Editing a minibinder against a Thalassotalea monooxygenase

The target is antibiotic biosynthesis monooxygenase from an unclassified Thalassotalea.

Target sequence: MTITRVNHLKAADGKQQQMFNFLTELKNYIANSPGCVECQLLRNQDNDCAFVVIELWQDVESHRASLANFPQEDMQAAMSLFGEPPSGAYYQTID

Starting binder sequence: DDDDDDDDDEEEVKKRKKELLKQIRIALGFANYLRHELKLPPSANPKKIKKLQSKLAEKARQLIELIYELKEADDDDLDEVEKKLEDFLKKR

Here is the predicted structure of the unmutated complex.
């Protein structure tokens, strides 16, 4: 009954280490959020500015609550690290 | 000749405007991404969501205004636009 969220994030050139640090903190925040079942942070092997976060949630509402609860000052500071706006979508497992 | 130097300066201004516009558009896209993702039906915390939506809408308005300023900027104005963007990104 779970839902998967897949997020794509790309660091600005020269910001890949700062993005890595931010996403590591974000992963810990997500993993400890109510309704999060699993959170995996991936780095593109051929482009160290490109990241994917794969999140397994009990429901869509839990994911959206985690986004709404994320500290606004940390979100604002993160904007400067991005080389493009983030994107993402919800996926259902197909068996 | 002065015209040769003007060509180099004009190219530098175009490059600087392109970079500033890119940064402003990324910040605007980020704000609009959050506005889209936070569109929830009335549920667990509607007052907090409404407050966040208001803040994100104001941030988007500021970035759109900065785009208009950049479009009309000359060489002397680019430092001011860059300072406004830096101040926007540092606000807590």
């Amino acid at each position: 009954m779970t839902i998967t969220r897949v997020n794509h994030l790309k660091a600005a050139d020269g910001k890949q280490q700062q993005m890595f640090n931010f996403l590591t903190e974000l992963k810990n925040y997500i993993a400890n959020s109510p309704g999060c079942v699993e959170c995996q942070l991936l780095r593109n092997q051929d482009n160290d500015c490109a990241f994917v976060v794969i999140e397994l949630w009990q429901d869509v509402e839990s994911h959206r609550a985690s986004l709404a609860n994320f500290p606004q000052e940390d979100m604002q500071a993160a904007m400067s690290l991005f080389g493009e706006p983030p994107s993402g979508a919800y996926y259902q497992t197909i068996d | 000749d002065d015209d040769d130097d003007d060509d180099d300066d004009e190219e530098e201004v175009k490059k600087r405007k392109k970079e500033l516009l890119k940064q402003i558009r990324i910040a605007l896209g980020f704000a609009n991404y959050l506005r889209h993702e936070l569109k929830l039906p009335p549920s667990a915390n509607p007052k907090k969501i409404k407050k966040l939506q208001s803040k994100l809408a104001e941030k988007a308005r500021q970035l759109i205004e900065l785009i208009y300023e950049l479009k009309e900027a000359d060489d002397d104005d680019l430092d001011e636009v860059e300072k406004k963007l830096e101040d926007f990104l540092k606000k807590r």

All structures and effects described here are computational predictions, judged at the binding interface, rather than measurements.

1. Will arginine in place of the binder's Phe30, with tryptophan in place of Leu40, let it engage the target more strongly? No, far less strongly, by prediction. Phe30, on the binder's first helix, lies against the target's Met75, Met79, Phe82 and Pro86, while Leu40, in a loop, rests on target Arg64. The variant has no reliable bound arrangement. A charge in that oily patch is a likely cause, though the bulky tryptophan may contribute. The starting binder remains the parent sequence.

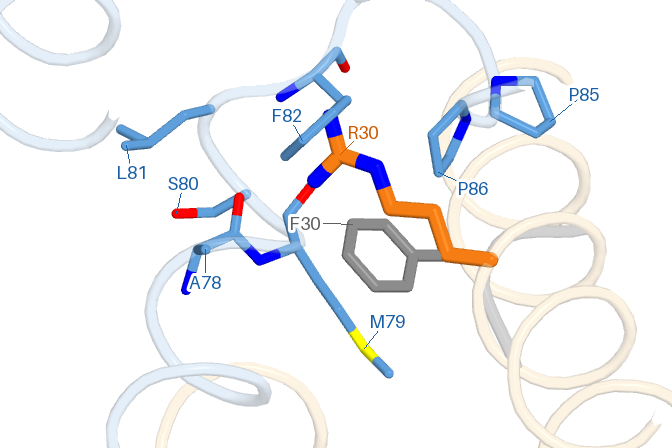
Arginine in place of Phe30, overlaid on the parent complex near target Met79, Phe82 and Pro86, with the old side chain gray, the new one orange and target residues blue. Only one of the repeated predictions is pictured each time, with dashes for its possible hydrogen bonds; only those that persist from model to model count as bonds in the text.

2. Should valine in place of Ile26, with asparagine in place of Lys55, be avoided? No, the pair is predicted to boost binding. The smaller valine meets the same target loop residues, Phe82, Gly83 and Glu84. On the second helix, Lys55 only grazes target Gln72, and asparagine makes no lasting contact. These contacts do not explain the gain. This design becomes the parent sequence.

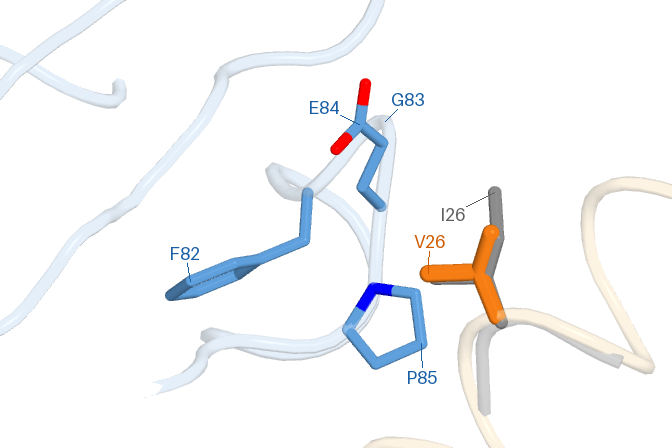
Valine in place of Ile26, beside target Phe82, Gly83 and Glu84.

3. Do arginine in place of Lys14, glutamate in place of Tyr33 and arginine in place of Leu40 help, hurt or make no difference? They hurt badly in the model. Tyr33 hydrogen-bonds to target Arg5 and lies against Pro86 and Ser87. Glutamate hardly reaches them, although its charge complements Arg5. Position 14 stays off the interface, and Arg40 adds a backbone hydrogen bond to target Arg64, so the lost ring is the likeliest explanation. The parent sequence stands.

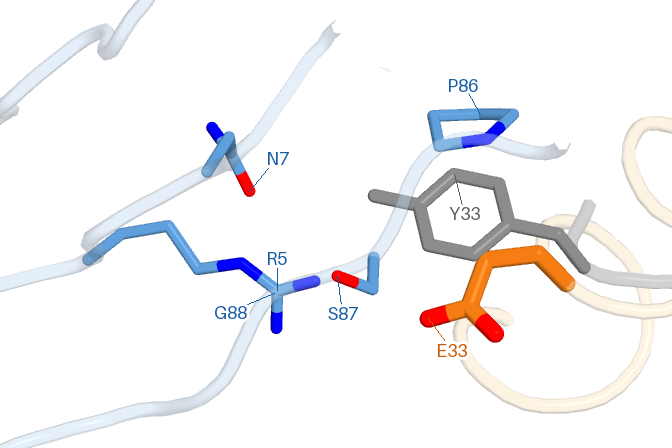
Glutamate in place of Tyr33, with target Arg5, Pro86 and Ser87.

4. Do aspartate in place of Glu37, valine in place of Asn45 and glutamine in place of Lys59 strengthen binding? Yes, they are predicted to. Asp37 keeps the salt bridge to target Arg5 and trades contact with Leu67 for a backbone hydrogen bond to Arg64. Gln59 preserves the hydrogen bond to target Gln76, and position 45 remains away from the target. Elsewhere, the binder's Tyr33 gains a hydrogen bond to target Asn7, and its Ala27 reaches Met79. The shorter acid may let the helix settle better, but no edit is tested alone. All three carry forward.

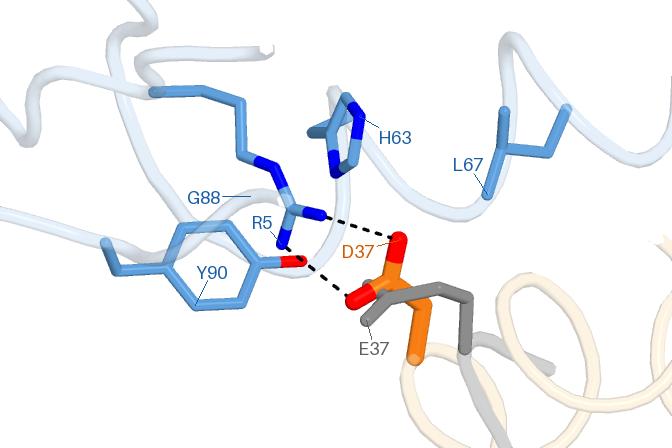
Aspartate in place of Glu37, near target Arg5 and Leu67.

5. Would asparagine in place of Lys39, tyrosine in place of Leu89 and glycine in place of Lys91 hurt how this binder sticks? No, they should help, actually. Tyr89, on the third helix, keeps leucine's contacts with target Met79 and Ser80 and adds a backbone-to-backbone hydrogen bond with Ala77. Asn39 gives up a faint touch on target Arg64, and Gly91 loses most of lysine's contact with Glu73 and Gln76. The ring may seat the backbone more favorably, though the credit belongs to the set. This is the new parent sequence.

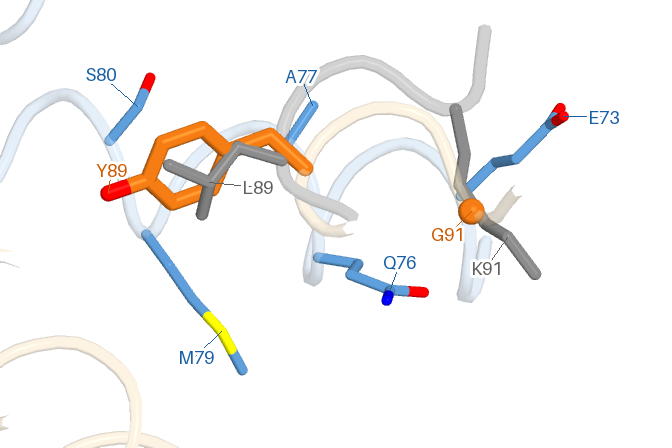
Tyrosine in place of Leu89 and glycine in place of Lys91, with target Glu73, Gln76, Ala77, Met79 and Ser80.

6. Will glutamine in place of Tyr33, leucine in place of Asp37 and lysine in place of Tyr89 tighten the binder's hold? No, the predicted hold is far weaker, and no convincing complex emerges. Tyr33 and Asp37 both bond to target Arg5 in the parent sequence, and leucine cannot form a salt bridge. Lysine also brings a charge to the position beside target Met79. Any of these could matter, and none is kept.

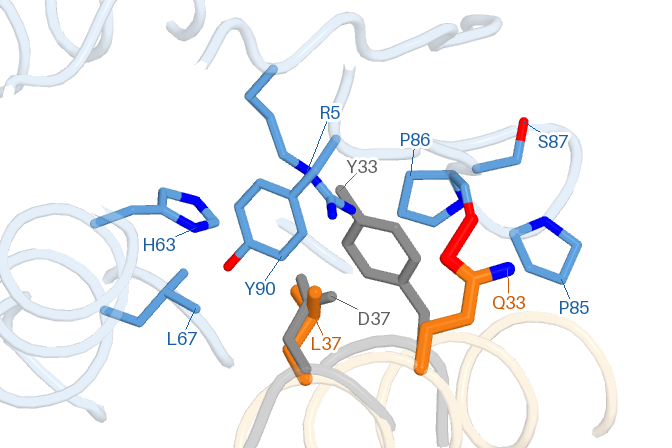
Leucine in place of Asp37 and glutamine in place of Tyr33, near target Arg5, Leu67 and Pro86.

7. Should we avoid arginine in place of Gly29, isoleucine in place of Leu34 and methionine in place of Gln59? Not necessarily; together they are predicted to be neutral. Arg29 makes fuller contact with target Pro85, and position 34 shifts from target Met75 to Leu67. Met59 still leans on target Gln76 but loses the hydrogen bond, which suggests that bond is dispensable or offset by gains elsewhere. The parent sequence is unchanged.

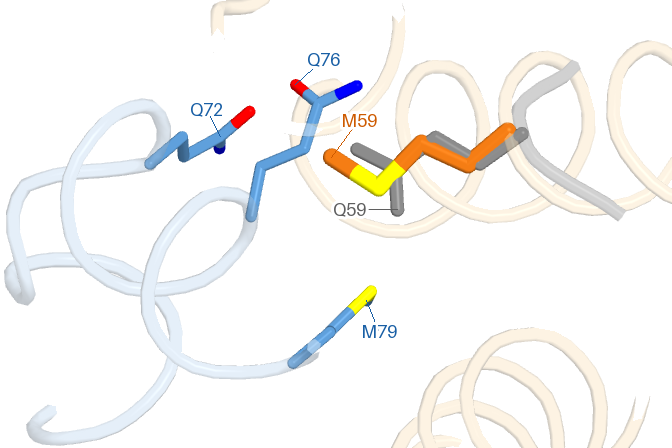
Methionine in place of Gln59, with target Gln72, Gln76 and Met79.

8. How would you rate leucine in place of Ala31 with phenylalanine in place of Tyr89? Neutral, according to the model. Leu31 presses on target Met79, which alanine only brushes, while the binder's Tyr33 loses its hydrogen bond to Arg5. Phe89 reproduces tyrosine's contacts, including the backbone bond to target Ala77, so the hydroxyl appears unnecessary. Neither edit is adopted.

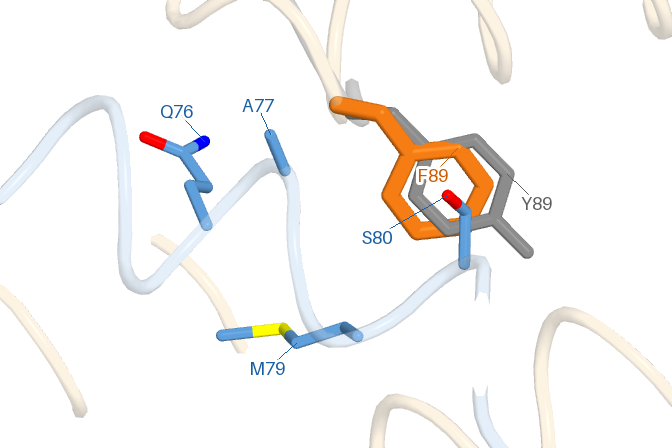
Phenylalanine in place of Tyr89, beside target Ala77, Met79 and Ser80.

9. Do valine in place of Tyr33, isoleucine in place of Leu34 and leucine in place of Tyr89 strengthen binding? No, predicted binding gets weaker. Val33 touches only target Pro86 and cannot hydrogen-bond to Arg5 or Asn7. Leu89 keeps target Ser80 but loses Met79 and the bond to Ala77. Ile34 still meets target Met75, so the missing rings probably account for the decline. We keep the parent sequence.

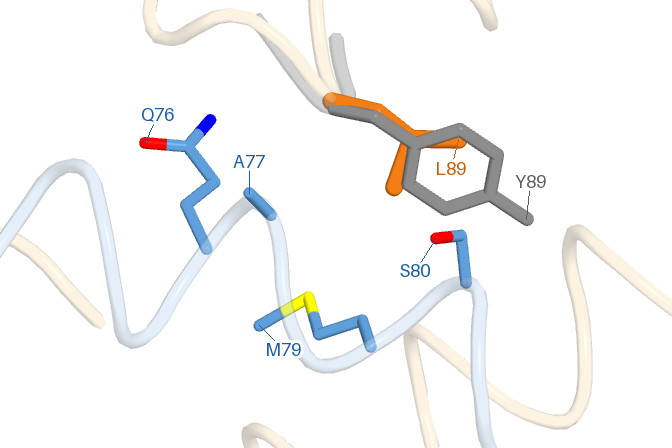
Leucine in place of Tyr89, near target Ala77, Met79 and Ser80.

10. Would isoleucine in place of Phe30, leucine in place of Tyr33 and histidine in place of Phe88 hurt binding? Yes, they are predicted to hurt a great deal. Ile30 no longer reaches target Met75, and Leu33 loses the hydrogen bonds to Arg5 and Asn7. On the third helix, His88 retains a backbone bond to target Gln76 but not phenylalanine's snug fit against Gln76 and Met79. Hydrophobic character alone seems insufficient at 30 and 33, though histidine may share the blame. The edits are dropped.

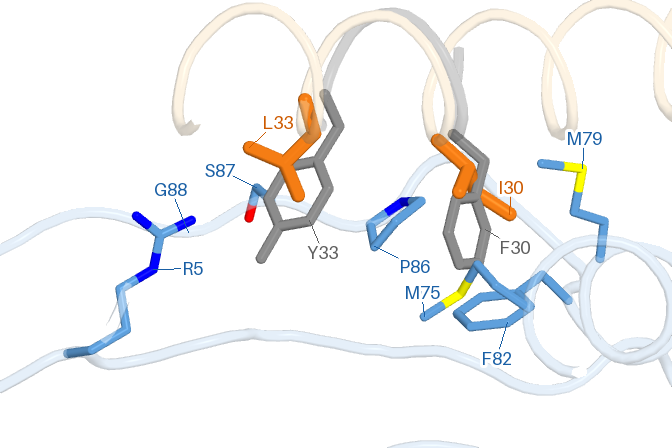
Isoleucine in place of Phe30 and leucine in place of Tyr33, with target Arg5, Met75, Met79, Phe82 and Pro86.

11. Will aspartate in place of Gly29, glutamate in place of Phe30 and leucine in place of Tyr33 make the binder engage more strongly? No, much less strongly in the model, which cannot place it with confidence. Acids now occupy the positions that faced target Pro85 and the patch around Met79 and Phe82, and tyrosine's hydroxyl is gone. Burying charge there would plausibly be costly, whichever its sign. The parent sequence stays.

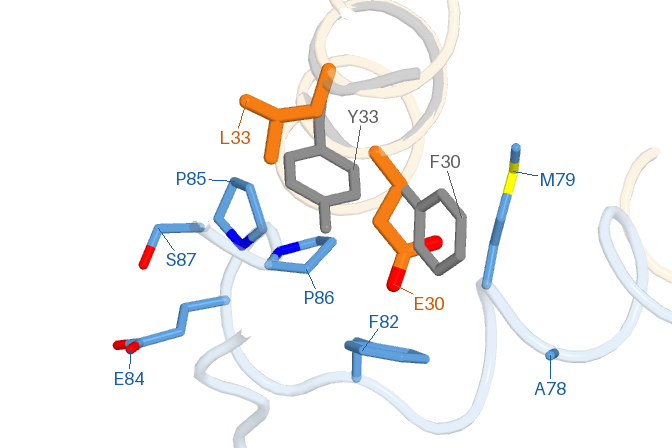
Leucine in place of Tyr33 and glutamate in place of Phe30, overlaid on the parent complex near target Met79, Phe82 and Pro86.

12. Should leucine in place of Lys22, aspartate in place of Val26 and valine in place of Phe88 be avoided? Yes, predicted binding drops sharply, leaving no trustworthy complex. Lys22 only skims target Gly83, but Val26 sits against Phe82, Gly83 and Glu84, where aspartate would face an oily ring and a like charge. Valine at 88 may also be too short to cover target Met79. These edits are set aside.

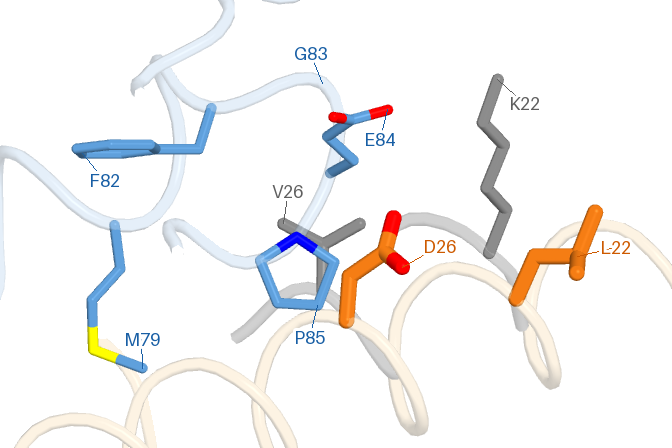
Aspartate in place of Val26 and leucine in place of Lys22, near target Phe82, Gly83 and Glu84.

13. Do isoleucine in place of Ala31, methionine in place of Leu38 and glutamine in place of Leu52 help, hurt or leave things level? They leave predicted binding about level. Ile31 reaches target Met79, and position 38 moves from target Arg64 to Leu67. Gln52 gives up target Leu67 and Gln72 but hydrogen-bonds to the backbone of Ala68. This part of the interface seems to tolerate such exchanges. The parent sequence is retained.

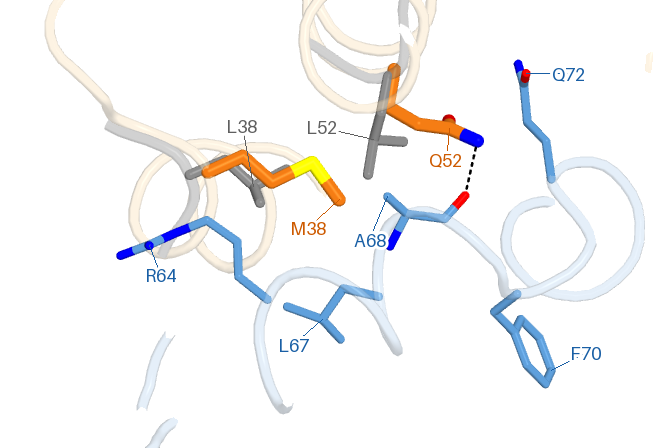
Glutamine in place of Leu52 and methionine in place of Leu38, with target Arg64, Leu67, Ala68 and Gln72.

14. Do glutamate in place of Lys22, tyrosine in place of Phe30 and isoleucine in place of Phe88 strengthen binding? No, it is expected to be far weaker. Position 22 still just grazes target Gly83. Tyr30 keeps phenylalanine's contacts and adds a hydrogen bond to the backbone of target Met75, whereas Ile88 loses steady contact altogether. That points toward position 88, although a hydroxyl in the oily patch could also carry a cost. Nothing carries forward.

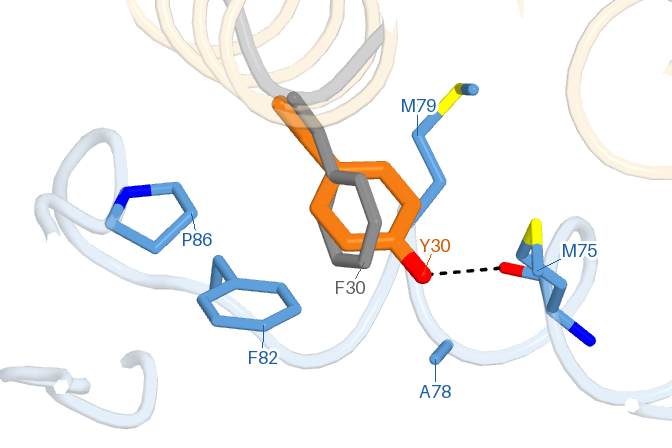
Tyrosine in place of Phe30, among target Met75, Met79, Phe82 and Pro86.

15. Would threonine in place of Tyr33, glutamine in place of Phe88 and arginine in place of Tyr89 hurt the binder's grip? Yes, severely, the model says. Thr33 bonds to the backbone of target Pro86 but loses Arg5 and Asn7. Gln88 scarcely meets target Gln76, and Arg89 keeps only Ser80. These polar side chains apparently cannot replace the rings' cover over target Met79 or preserve the backbone bonds to Gln76 and Ala77. The parent sequence holds.

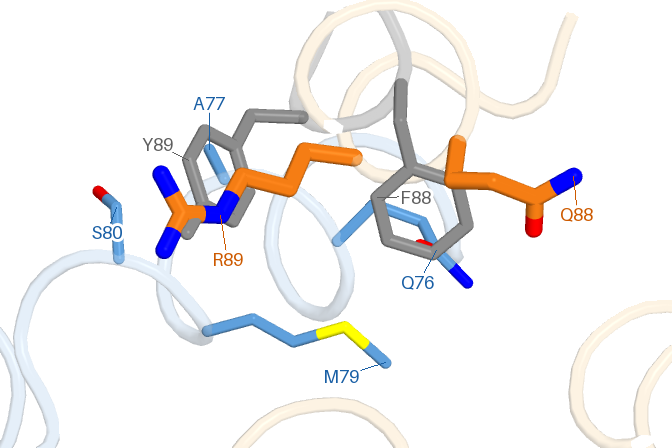
Arginine in place of Tyr89 and glutamine in place of Phe88, near target Gln76, Ala77, Met79 and Ser80.

16. Will leucine in place of Val26, isoleucine in place of Ala27 and histidine in place of Phe30 let the binder engage more strongly? No, predicted engagement is far weaker. Leu26 shifts from target Phe82 toward Pro85, Ile27 still meets Met79, and the smaller, more polar His30 loses Met75. Farther away, the binder's Gln59 and Tyr89 lose their hydrogen bonds to target Gln76 and Ala77. Added bulk at 26 and 27 may displace the binder, or histidine may suit the patch poorly. The edits are not kept.

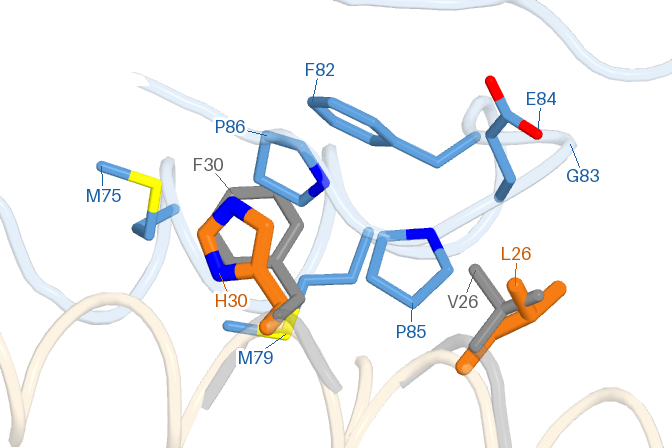
Histidine in place of Phe30 and leucine in place of Val26, with target Met75, Met79, Phe82 and Pro85.

The best overall is design 5, which includes the edits of designs 2 and 4 and is predicted to bind far better than the starting binder, with a confidently modelled interface.

Final binder sequence: DDDDDDDDDEEEVKKRKKELLKQIRVALGFANYLRHDLNLPPSAVPKKIKKLQSNLAEQARQLIELIYELKEADDDDLDEVEKKLEDFYKGR

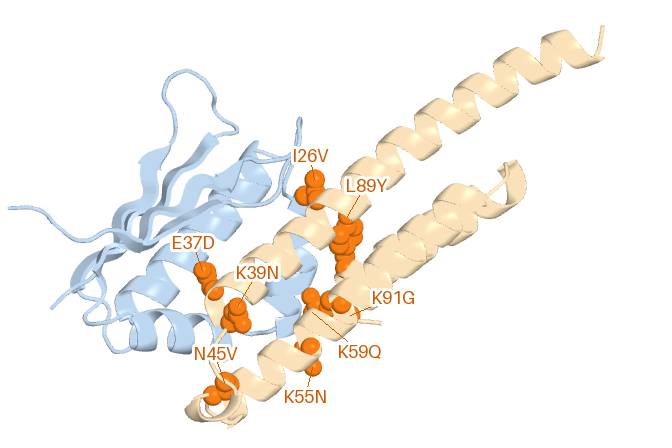
The final complex, with the target pale blue, the binder pale orange and the side chains that differ from the start as orange spheres.

What does this target want from a binder? The predictions favor aromatic cover for its hydrophobic patch: phenylalanine at binder position 30 against target Met75, Met79, Phe82 and Pro86, phenylalanine at 88, and tyrosine or phenylalanine at 89. The last two lie on Met79 and accompany backbone hydrogen bonds to Gln76 and Ala77. At the target's strands, they favor binder Tyr33 bonding to Arg5 and Asn7, with Asp37 supplying a salt bridge to Arg5. A compact hydrophobic residue at binder position 26 suits the loop beginning at target Phe82, while binder positions 31, 34, 38, 52 and 59 appear more forgiving.

The predictions disfavor charge at binder positions 26, 30 and 89, loss of the acid at 37, and giving up the rings at 30, 33, 88 or 89, even for other hydrophobic side chains. Because every design combines edits, these preferences are inferences, firmest where the same pattern recurs.